What makes a better nanobody against a MoaD/ThiS family protein

The target was a MoaD/ThiS family protein from Candidatus Methanosuratincola: MGTVCVRLFADLRERAGRDRAILEFSDRPSIKEVLEKVLVEIPSLEGAVFKNGKFDESYKVMSGKELVPPADFGKKLSDGTVAILPPVSGG

The starting nanobody, numbered sequentially along the chain: EVQLVESGGGLVQAGESLRLSCAASGSLSSINMMGWYRQPPGKQREGVAAIGDSGSPVYAESVKGRFAISKANAKNTVYLQMNSLRPEDTAVYYCKVFDDDDTYWGQGTQVTVSS

Co-folded model of the target and the binder:
Amino acid sequence: MGTVCVRLFADLRERAGRDRAILEFSDRPSIKEVLEKVLVEIPSLEGAVFKNGKFDESYKVMSGKELVPPADFGKKLSDGTVAILPPVSGG
Amino acid sequence: EVQLVESGGGLVQAGESLRLSCAASGSLSSINMMGWYRQPPGKQREGVAAIGDSGSPVYAESVKGRFAISKANAKNTVYLQMNSLRPEDTAVYYCKVFDDDDTYWGQGTQVTVSS
């Protein structure tokens, strides 16, 4: 059982209309699975965090206190908090 | 030049099942994700289920445990098995395909669940 709190920052909060999403999974998810569920639950993020259903690598993902590189998105989460951070220079 | 053909909708009684299908054809590059969205009467379109690059289905909480999404990769086709249907599942269901070049919507298929 896995509950994941996804925190949204800066412009993403306004775009989503919320500063977080609480997502429920039957098993411990990977970052990739979390992001796919974010797209389903918050479609308004499609043009920001995602491009054509693919994660936009100009954004950053934190698991707990650690930055997670996209190469590791297939690994199972060990922390219940994920943060999505927009690009610093606006793109 | 991309076409999504949805089928399987209809009118059923609460507790019954329906299976939706959506076949994608045309000049697709590489499909990243396929999924289902729905628009209930008088409400905004909402996500239902999807399968993406992870290979694992994801579901909205309102349908989890009742709906099952699956994909036939060789046919670029996605299915939504809808079990234990409730009147609140009444909506137009839309297939959505996320391709490398663009995203595409189906025309929608009506699902009506009567009590």

Nothing was measured in a lab, so every structure and outcome here is a computed prediction.

The first design gave the binder histidine in place of Asp53, arginine in place of Ser56 and leucine in place of Asp102. In CDR2, Asp53 had formed a salt bridge with target Lys32, and Ser56 had hydrogen-bonded to target Glu33. In CDR3, Asp102 had only grazed target Asn52. Relative to the starting baseline, this likely made a far looser binder. The model could not place it reliably, leaving the cause unclear.

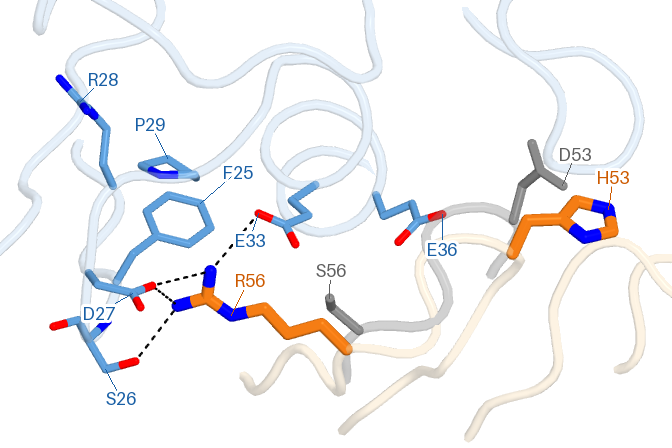
Arg56 and His53 near target Glu33 and Glu36, with old side chains gray, new ones orange and target residues blue. In every panel, a dashed line is a polar contact in that particular model; only those that persist from model to model count as bonds in the text.

Next came histidine in place of each of Asn32, Gly52 and Thr103. Asn32 in CDR1 and Thr103 had contacted target Asn52, while Gly52 had brushed target Glu36. Predicted recognition of the target was far poorer. No dependable pose emerged, though a ring replacing glycine may have crowded the interface.

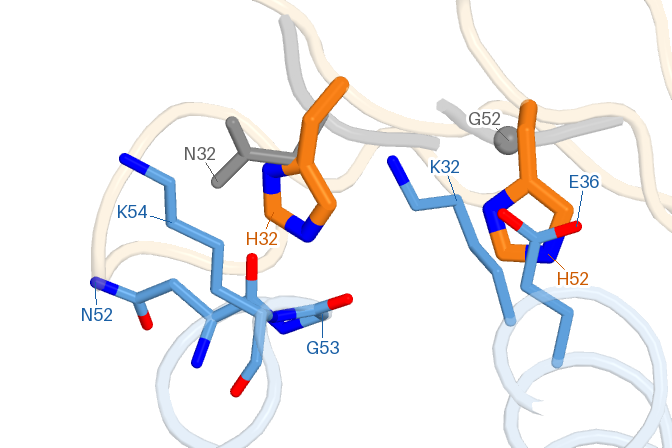
His32 and His52 overlaid on the baseline pose, near target Glu36 and Asn52.

The third design had arginine in place of both Asp53 and Ser56, and alanine in place of Val58. The first two had engaged target Lys32 and Glu33, and Val58 had rested against target Glu36 and Lys37. The computed call was worse than the baseline. Arg56 gained salt bridges to target Asp27 and Glu33, but Arg53 lost Lys32 and Ala58 touched only Lys37. The new charge pairs apparently could not offset the lost fit along the target helix.

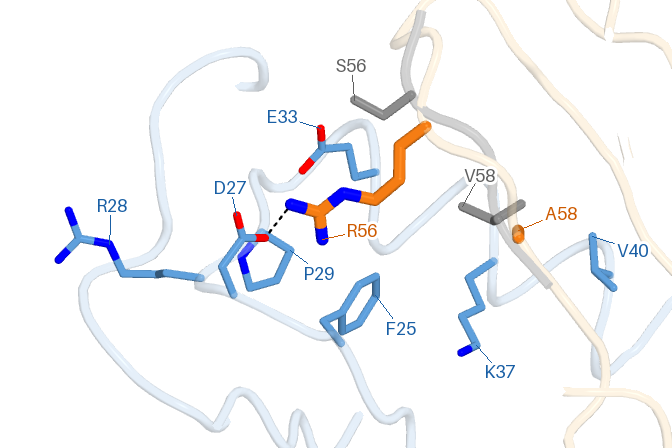
Arg56 and Ala58 with target Asp27, Glu33 and Lys37.

Another design used phenylalanine in place of Ser56, leucine in place of Phe98 and serine in place of Asp99. Ser56 had bonded to target Glu33, Phe98 had lain against target Leu39, Glu46, Asn52 and Gly53, and Asp99 had skimmed that asparagine. Given these, the binder was expected to bind far worse. Without a credible pose, no single substitution could be blamed.

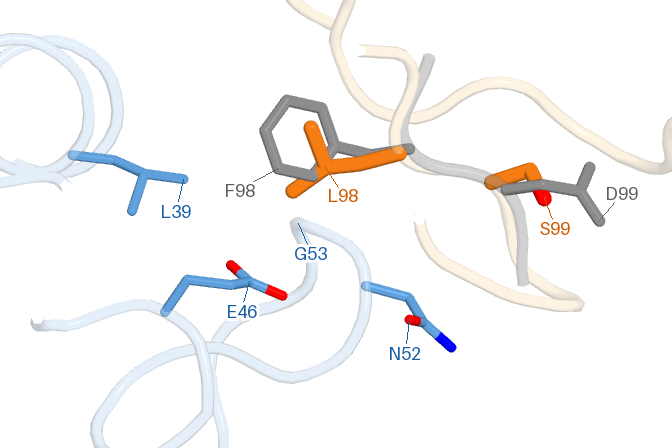
Leu98 and Ser99 near target Leu39, Glu46 and Asn52.

Then came glutamate in place of Asp53, and serine in place of both Tyr59 and Thr103. Asp53 had paired with target Lys32, Tyr59's backbone had bonded to target Lys37, and Thr103 had leaned on target Asn52. These likely made a far tighter binder, which became the baseline. Glu53 gave up Lys32 but kept a backbone bond to target Glu36, Ser59 kept its backbone bond, and Ser103 now hydrogen-bonded to Asn52. Framework Glu61 gained contacts with target Glu24, Lys37 and Glu41, although binder Lys96 lost its salt bridge to target Glu46. The binder may have seated better overall, but no substitution was tested alone.

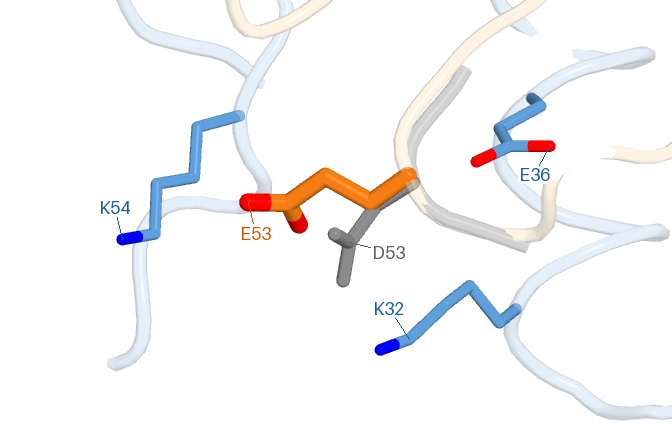
Glu53 with target Lys32, Glu36 and Lys54.

The new baseline received proline in place of Met33, glutamate in place of Gly52 and aspartate in place of Ser59. Met33 had packed against target Glu36 and Leu39, Gly52 had grazed Glu36, and Ser59 had bonded to target Lys37. Modelled recognition was far poorer, with no trustworthy pose. Proline could have distorted CDR1, and glutamate may have been too bulky or too acidic beside Glu36.

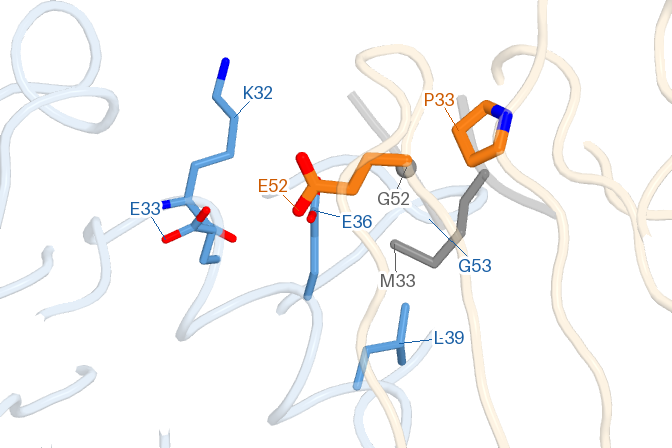
Pro33 and Glu52 overlaid on the baseline pose, near target Glu36 and Leu39.

The seventh design put arginine in place of Gly52, tryptophan in place of Ser54 and lysine in place of Ser56. Gly52 had sat by target Glu36, Ser54 had hydrogen-bonded to it and touched target Lys32, and Ser56 had bonded to target Glu33. The predicted verdict was far worse. Arg52 made a salt bridge to Glu36, but Trp54 and Lys56 found no stable partner, and binder Met33 and Glu53 lost Glu36. The added bulk probably pushed CDR2 off the helix.

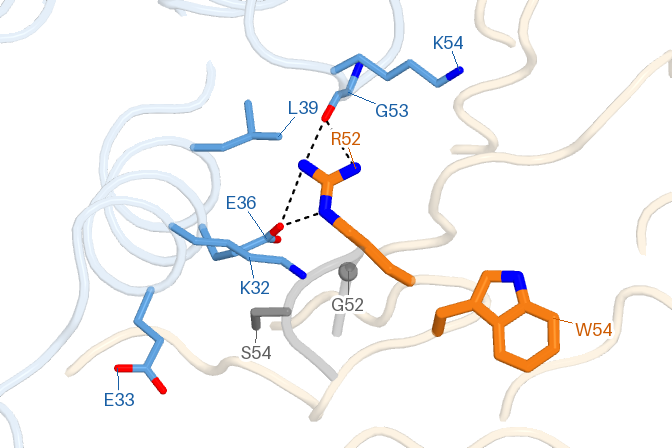
Arg52 and Trp54 near target Lys32, Glu36 and Gly53.

The following design carried tyrosine in place of Gly52, serine in place of Glu53 and threonine in place of Ser56. The first two had touched target Glu36, and the third target Glu33. With these, the nanobody was predicted to bind far worse. Tyr52 reached Glu36, but binder Met33 lost it, Ser54 lost its backbone bond to it, and Ser53 and Thr56 made little contact. Again, a large residue at position 52 seemed to displace its neighbours.

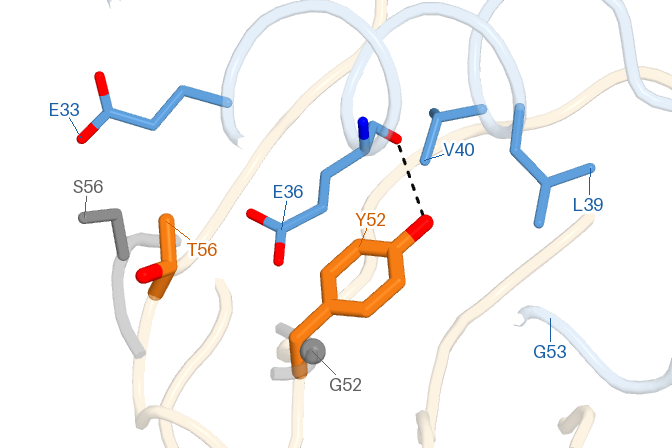
Tyr52 and Thr56 near target Glu33 and Glu36.

Next were tyrosine in place of Met33, asparagine in place of Val58 and leucine in place of Phe98. Between them, these residues had covered target Glu36, Lys37, Leu39 and the loop around Asn52. The substitutions likely made a far looser binder than the baseline. No reliable pose resulted, so altering several packing residues at once was only a plausible explanation.

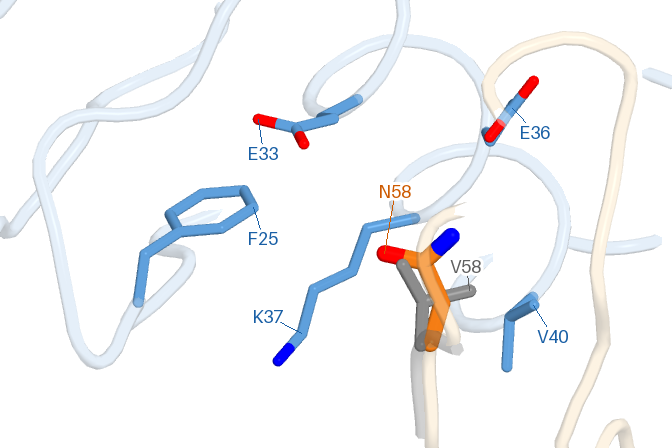
Asn58 near target Glu36, Lys37 and Val40.

The tenth design had tyrosine in place of Phe98, asparagine in place of Asp101 and threonine in place of Ser103. All had touched target Asn52: Phe98 by packing, Asp101 faintly and Ser103 through a hydrogen bond. Predicted recognition was intact, about level with the baseline, which stayed. Tyr98 kept target Leu39, Asn52 and Gly53, Thr103 packed without the hydrogen bond, and binder Lys96 regained target Glu46. These small trades apparently balanced.

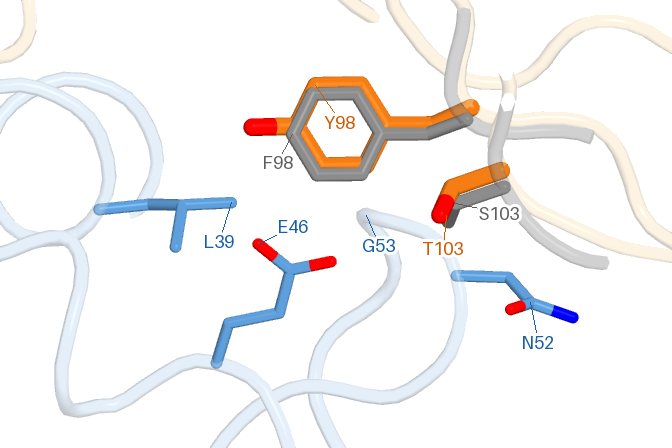
Tyr98 and Thr103 with target Leu39, Glu46 and Asn52.

Then came asparagine in place of Phe98, valine in place of Asp101 and asparagine in place of Asp102. Phe98 had spanned target Leu39 and the Asn52 loop, which both aspartates had only skimmed. The computed call was no real difference, so none was kept. Asn98 touched only target Asn52 and Gly53, while Val101 gained a backbone bond to Asn52 as binder Asp99 and Ser103 lost their bonds to it. An aromatic ring at position 98 therefore seemed dispensable in this combination.

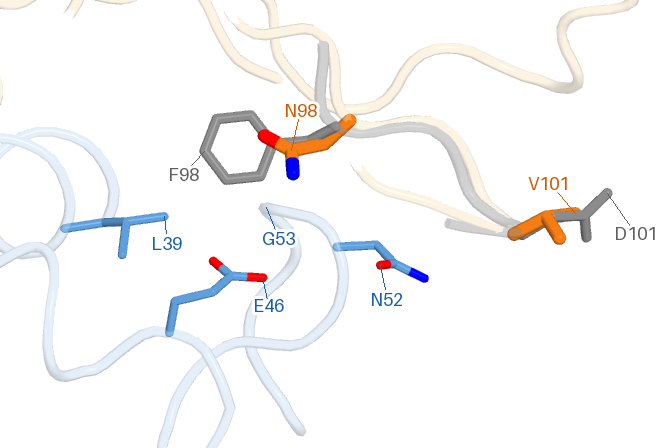
Asn98 and Val101 near target Asn52 and Gly53.

Another design combined tyrosine in place of Phe98, leucine in place of Asp99 and threonine in place of Ser103. Phe98 had packed against target Asn52, and the baseline's Asp99 backbone and Ser103 had hydrogen-bonded to it. The binder was expected to bind no differently, and the baseline stood. Both bonds vanished while Tyr98 and Thr103 packed there, suggesting that neither bond was essential.

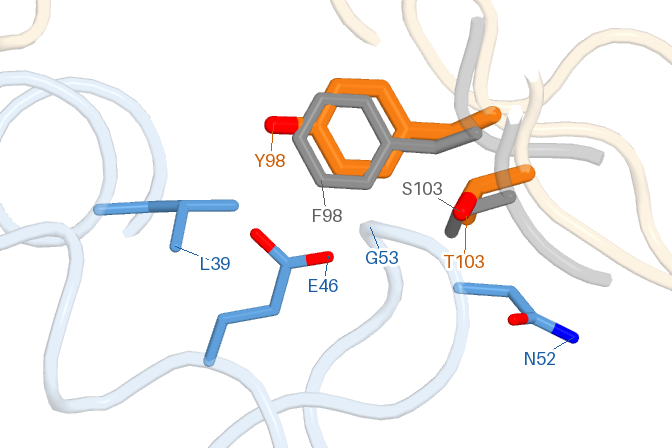
Tyr98 and Thr103 beside target Asn52 and Gly53.

The thirteenth design placed threonine in place of Ser56, and serine in place of both Asp100 and Asp102. Ser56 had bonded to target Glu33, Asp100's backbone had bonded to target Asn52, and Asp102 had grazed it. This likely made a tighter binder, and it became the baseline. The contacts were essentially unchanged and did not explain the gain. Shedding negative charge may have suited this glutamate-rich surface.

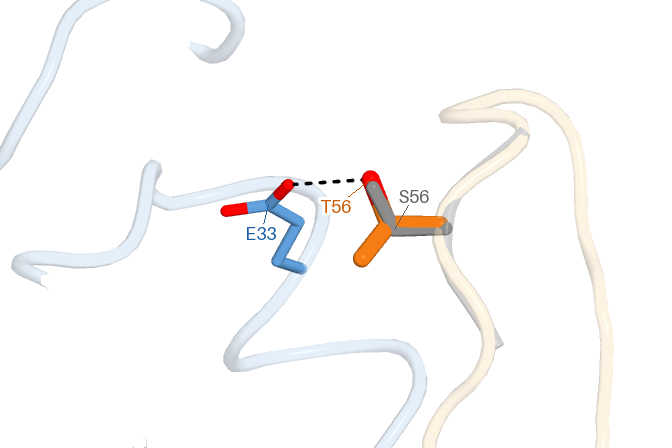
Thr56 with target Glu33.

That baseline received glutamate in place of Gly52, valine in place of Asp99 and methionine in place of Ser102. Gly52 had brushed target Glu36, Asp99's backbone had bonded to target Asn52, and Ser102 had skimmed it. Modelled recognition was far poorer, with no convincing pose. Since positions 99 and 102 had tolerated other substitutions, losing the glycine was the likeliest cause.

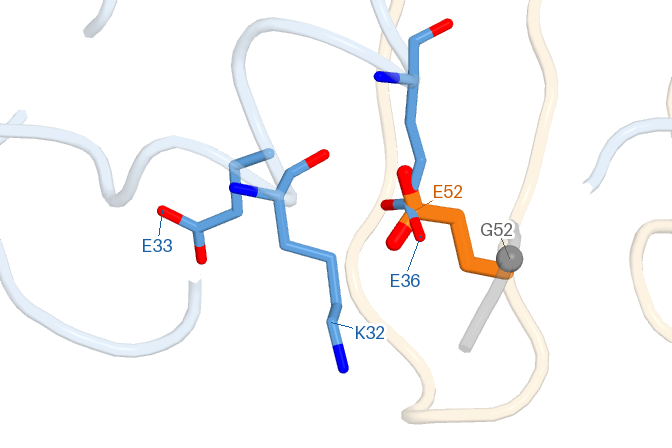
Glu52 overlaid on the baseline pose, near target Lys32, Glu33 and Glu36.

Next came aspartate in place of Thr56, tryptophan in place of Phe98 and histidine in place of Asp101. Thr56 had bonded to target Glu33, Phe98 had packed between target Leu39 and Asn52, and Asp101 had made little contact. The predicted verdict was far worse. Asp56 put a negative charge against Glu33, probably repelling it. Trp98 hydrogen-bonded to target Glu46 but left Leu39, and may have contributed.

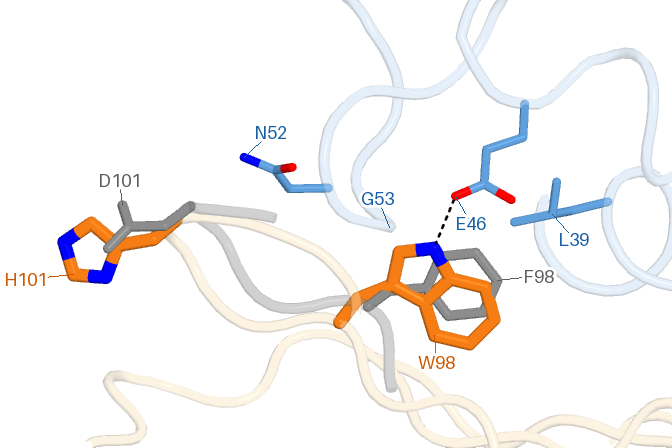
Trp98 and His101 near target Leu39, Glu46 and Asn52.

The sixteenth design used valine in place of Thr56, arginine in place of Ser100 and asparagine in place of Ser102. Thr56 had bonded to target Glu33, and both serines had touched target Asn52. It was predicted to bind about as well as the baseline, which remained. Val56 packed against Glu33 without a hydrogen bond, so size and charge probably mattered more there than the hydroxyl. Arg100 kept the backbone bond to Asn52.

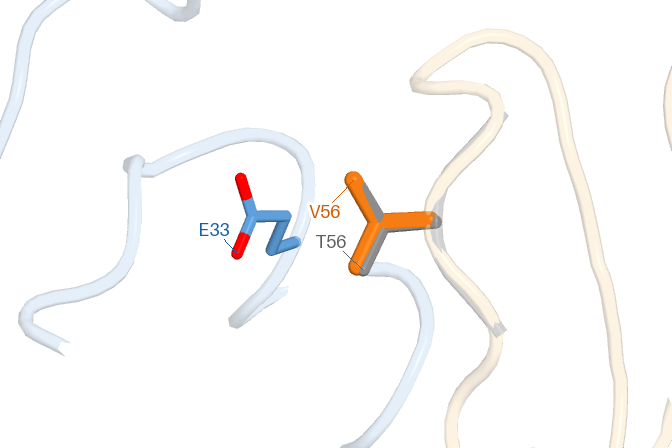
Val56 with target Glu33.

Then came glycine in place of Ser54, alanine in place of Ser100 and glutamate in place of Asp101. Ser54 had held target Glu36 and Lys32, Ser100's backbone had bonded to target Asn52, and Asp101 had grazed it. These likely made a far looser binder. The CDR3 contacts survived, but Gly54 lost its hold and binder Glu53 lost target Glu36 and Lys54. Ser54 had probably been anchoring CDR2.

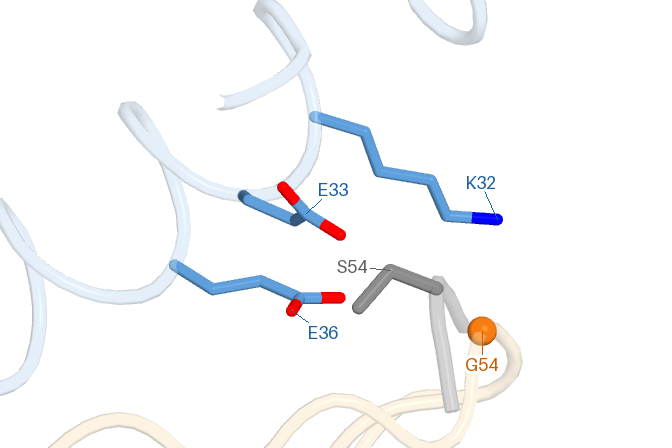
Gly54 near target Lys32, Glu33 and Glu36.

The best design overall was the thirteenth, predicted to be far better than the start, with Glu53, Thr56, Ser59, Ser100, Ser102 and Ser103 carried forward: EVQLVESGGGLVQAGESLRLSCAASGSLSSINMMGWYRQPPGKQREGVAAIGESGTPVSAESVKGRFAISKANAKNTVYLQMNSLRPEDTAVYYCKVFDSDSSYWGQGTQVTVSS

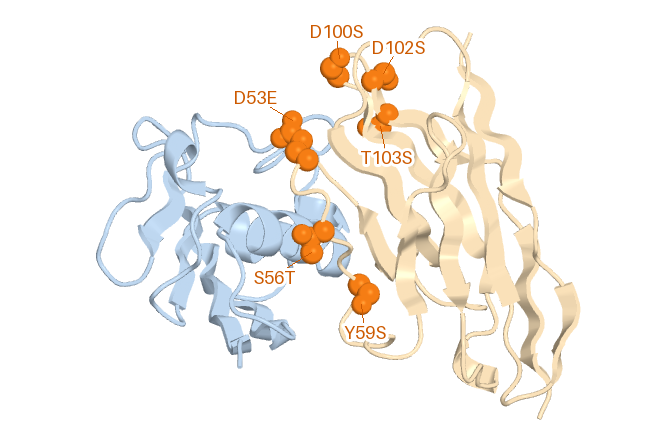
The final complex, with the target pale blue, the binder pale orange and the changed side chains as orange spheres.

The predictions favored a compact CDR2 lying close against the target helix bearing Lys32, Glu33, Glu36 and Lys37. On the binder, that meant glycine at 52, glutamate at 53, serine at 54 to hydrogen-bond with target Glu36, and a small uncharged residue at 56. Binder Met33 and Val58 supplied packing, and framework Glu61 paired with target Lys37. CDR3 met the target's Asn52 loop and was more forgiving, accepting phenylalanine, tyrosine or asparagine at 98 and doing best with serines at 100, 102 and 103. Although substitutions were always tested in groups, the predictions argued against replacing Gly52 or Ser54, putting bulk or charge at 56, and chasing new salt bridges at the expense of close fit.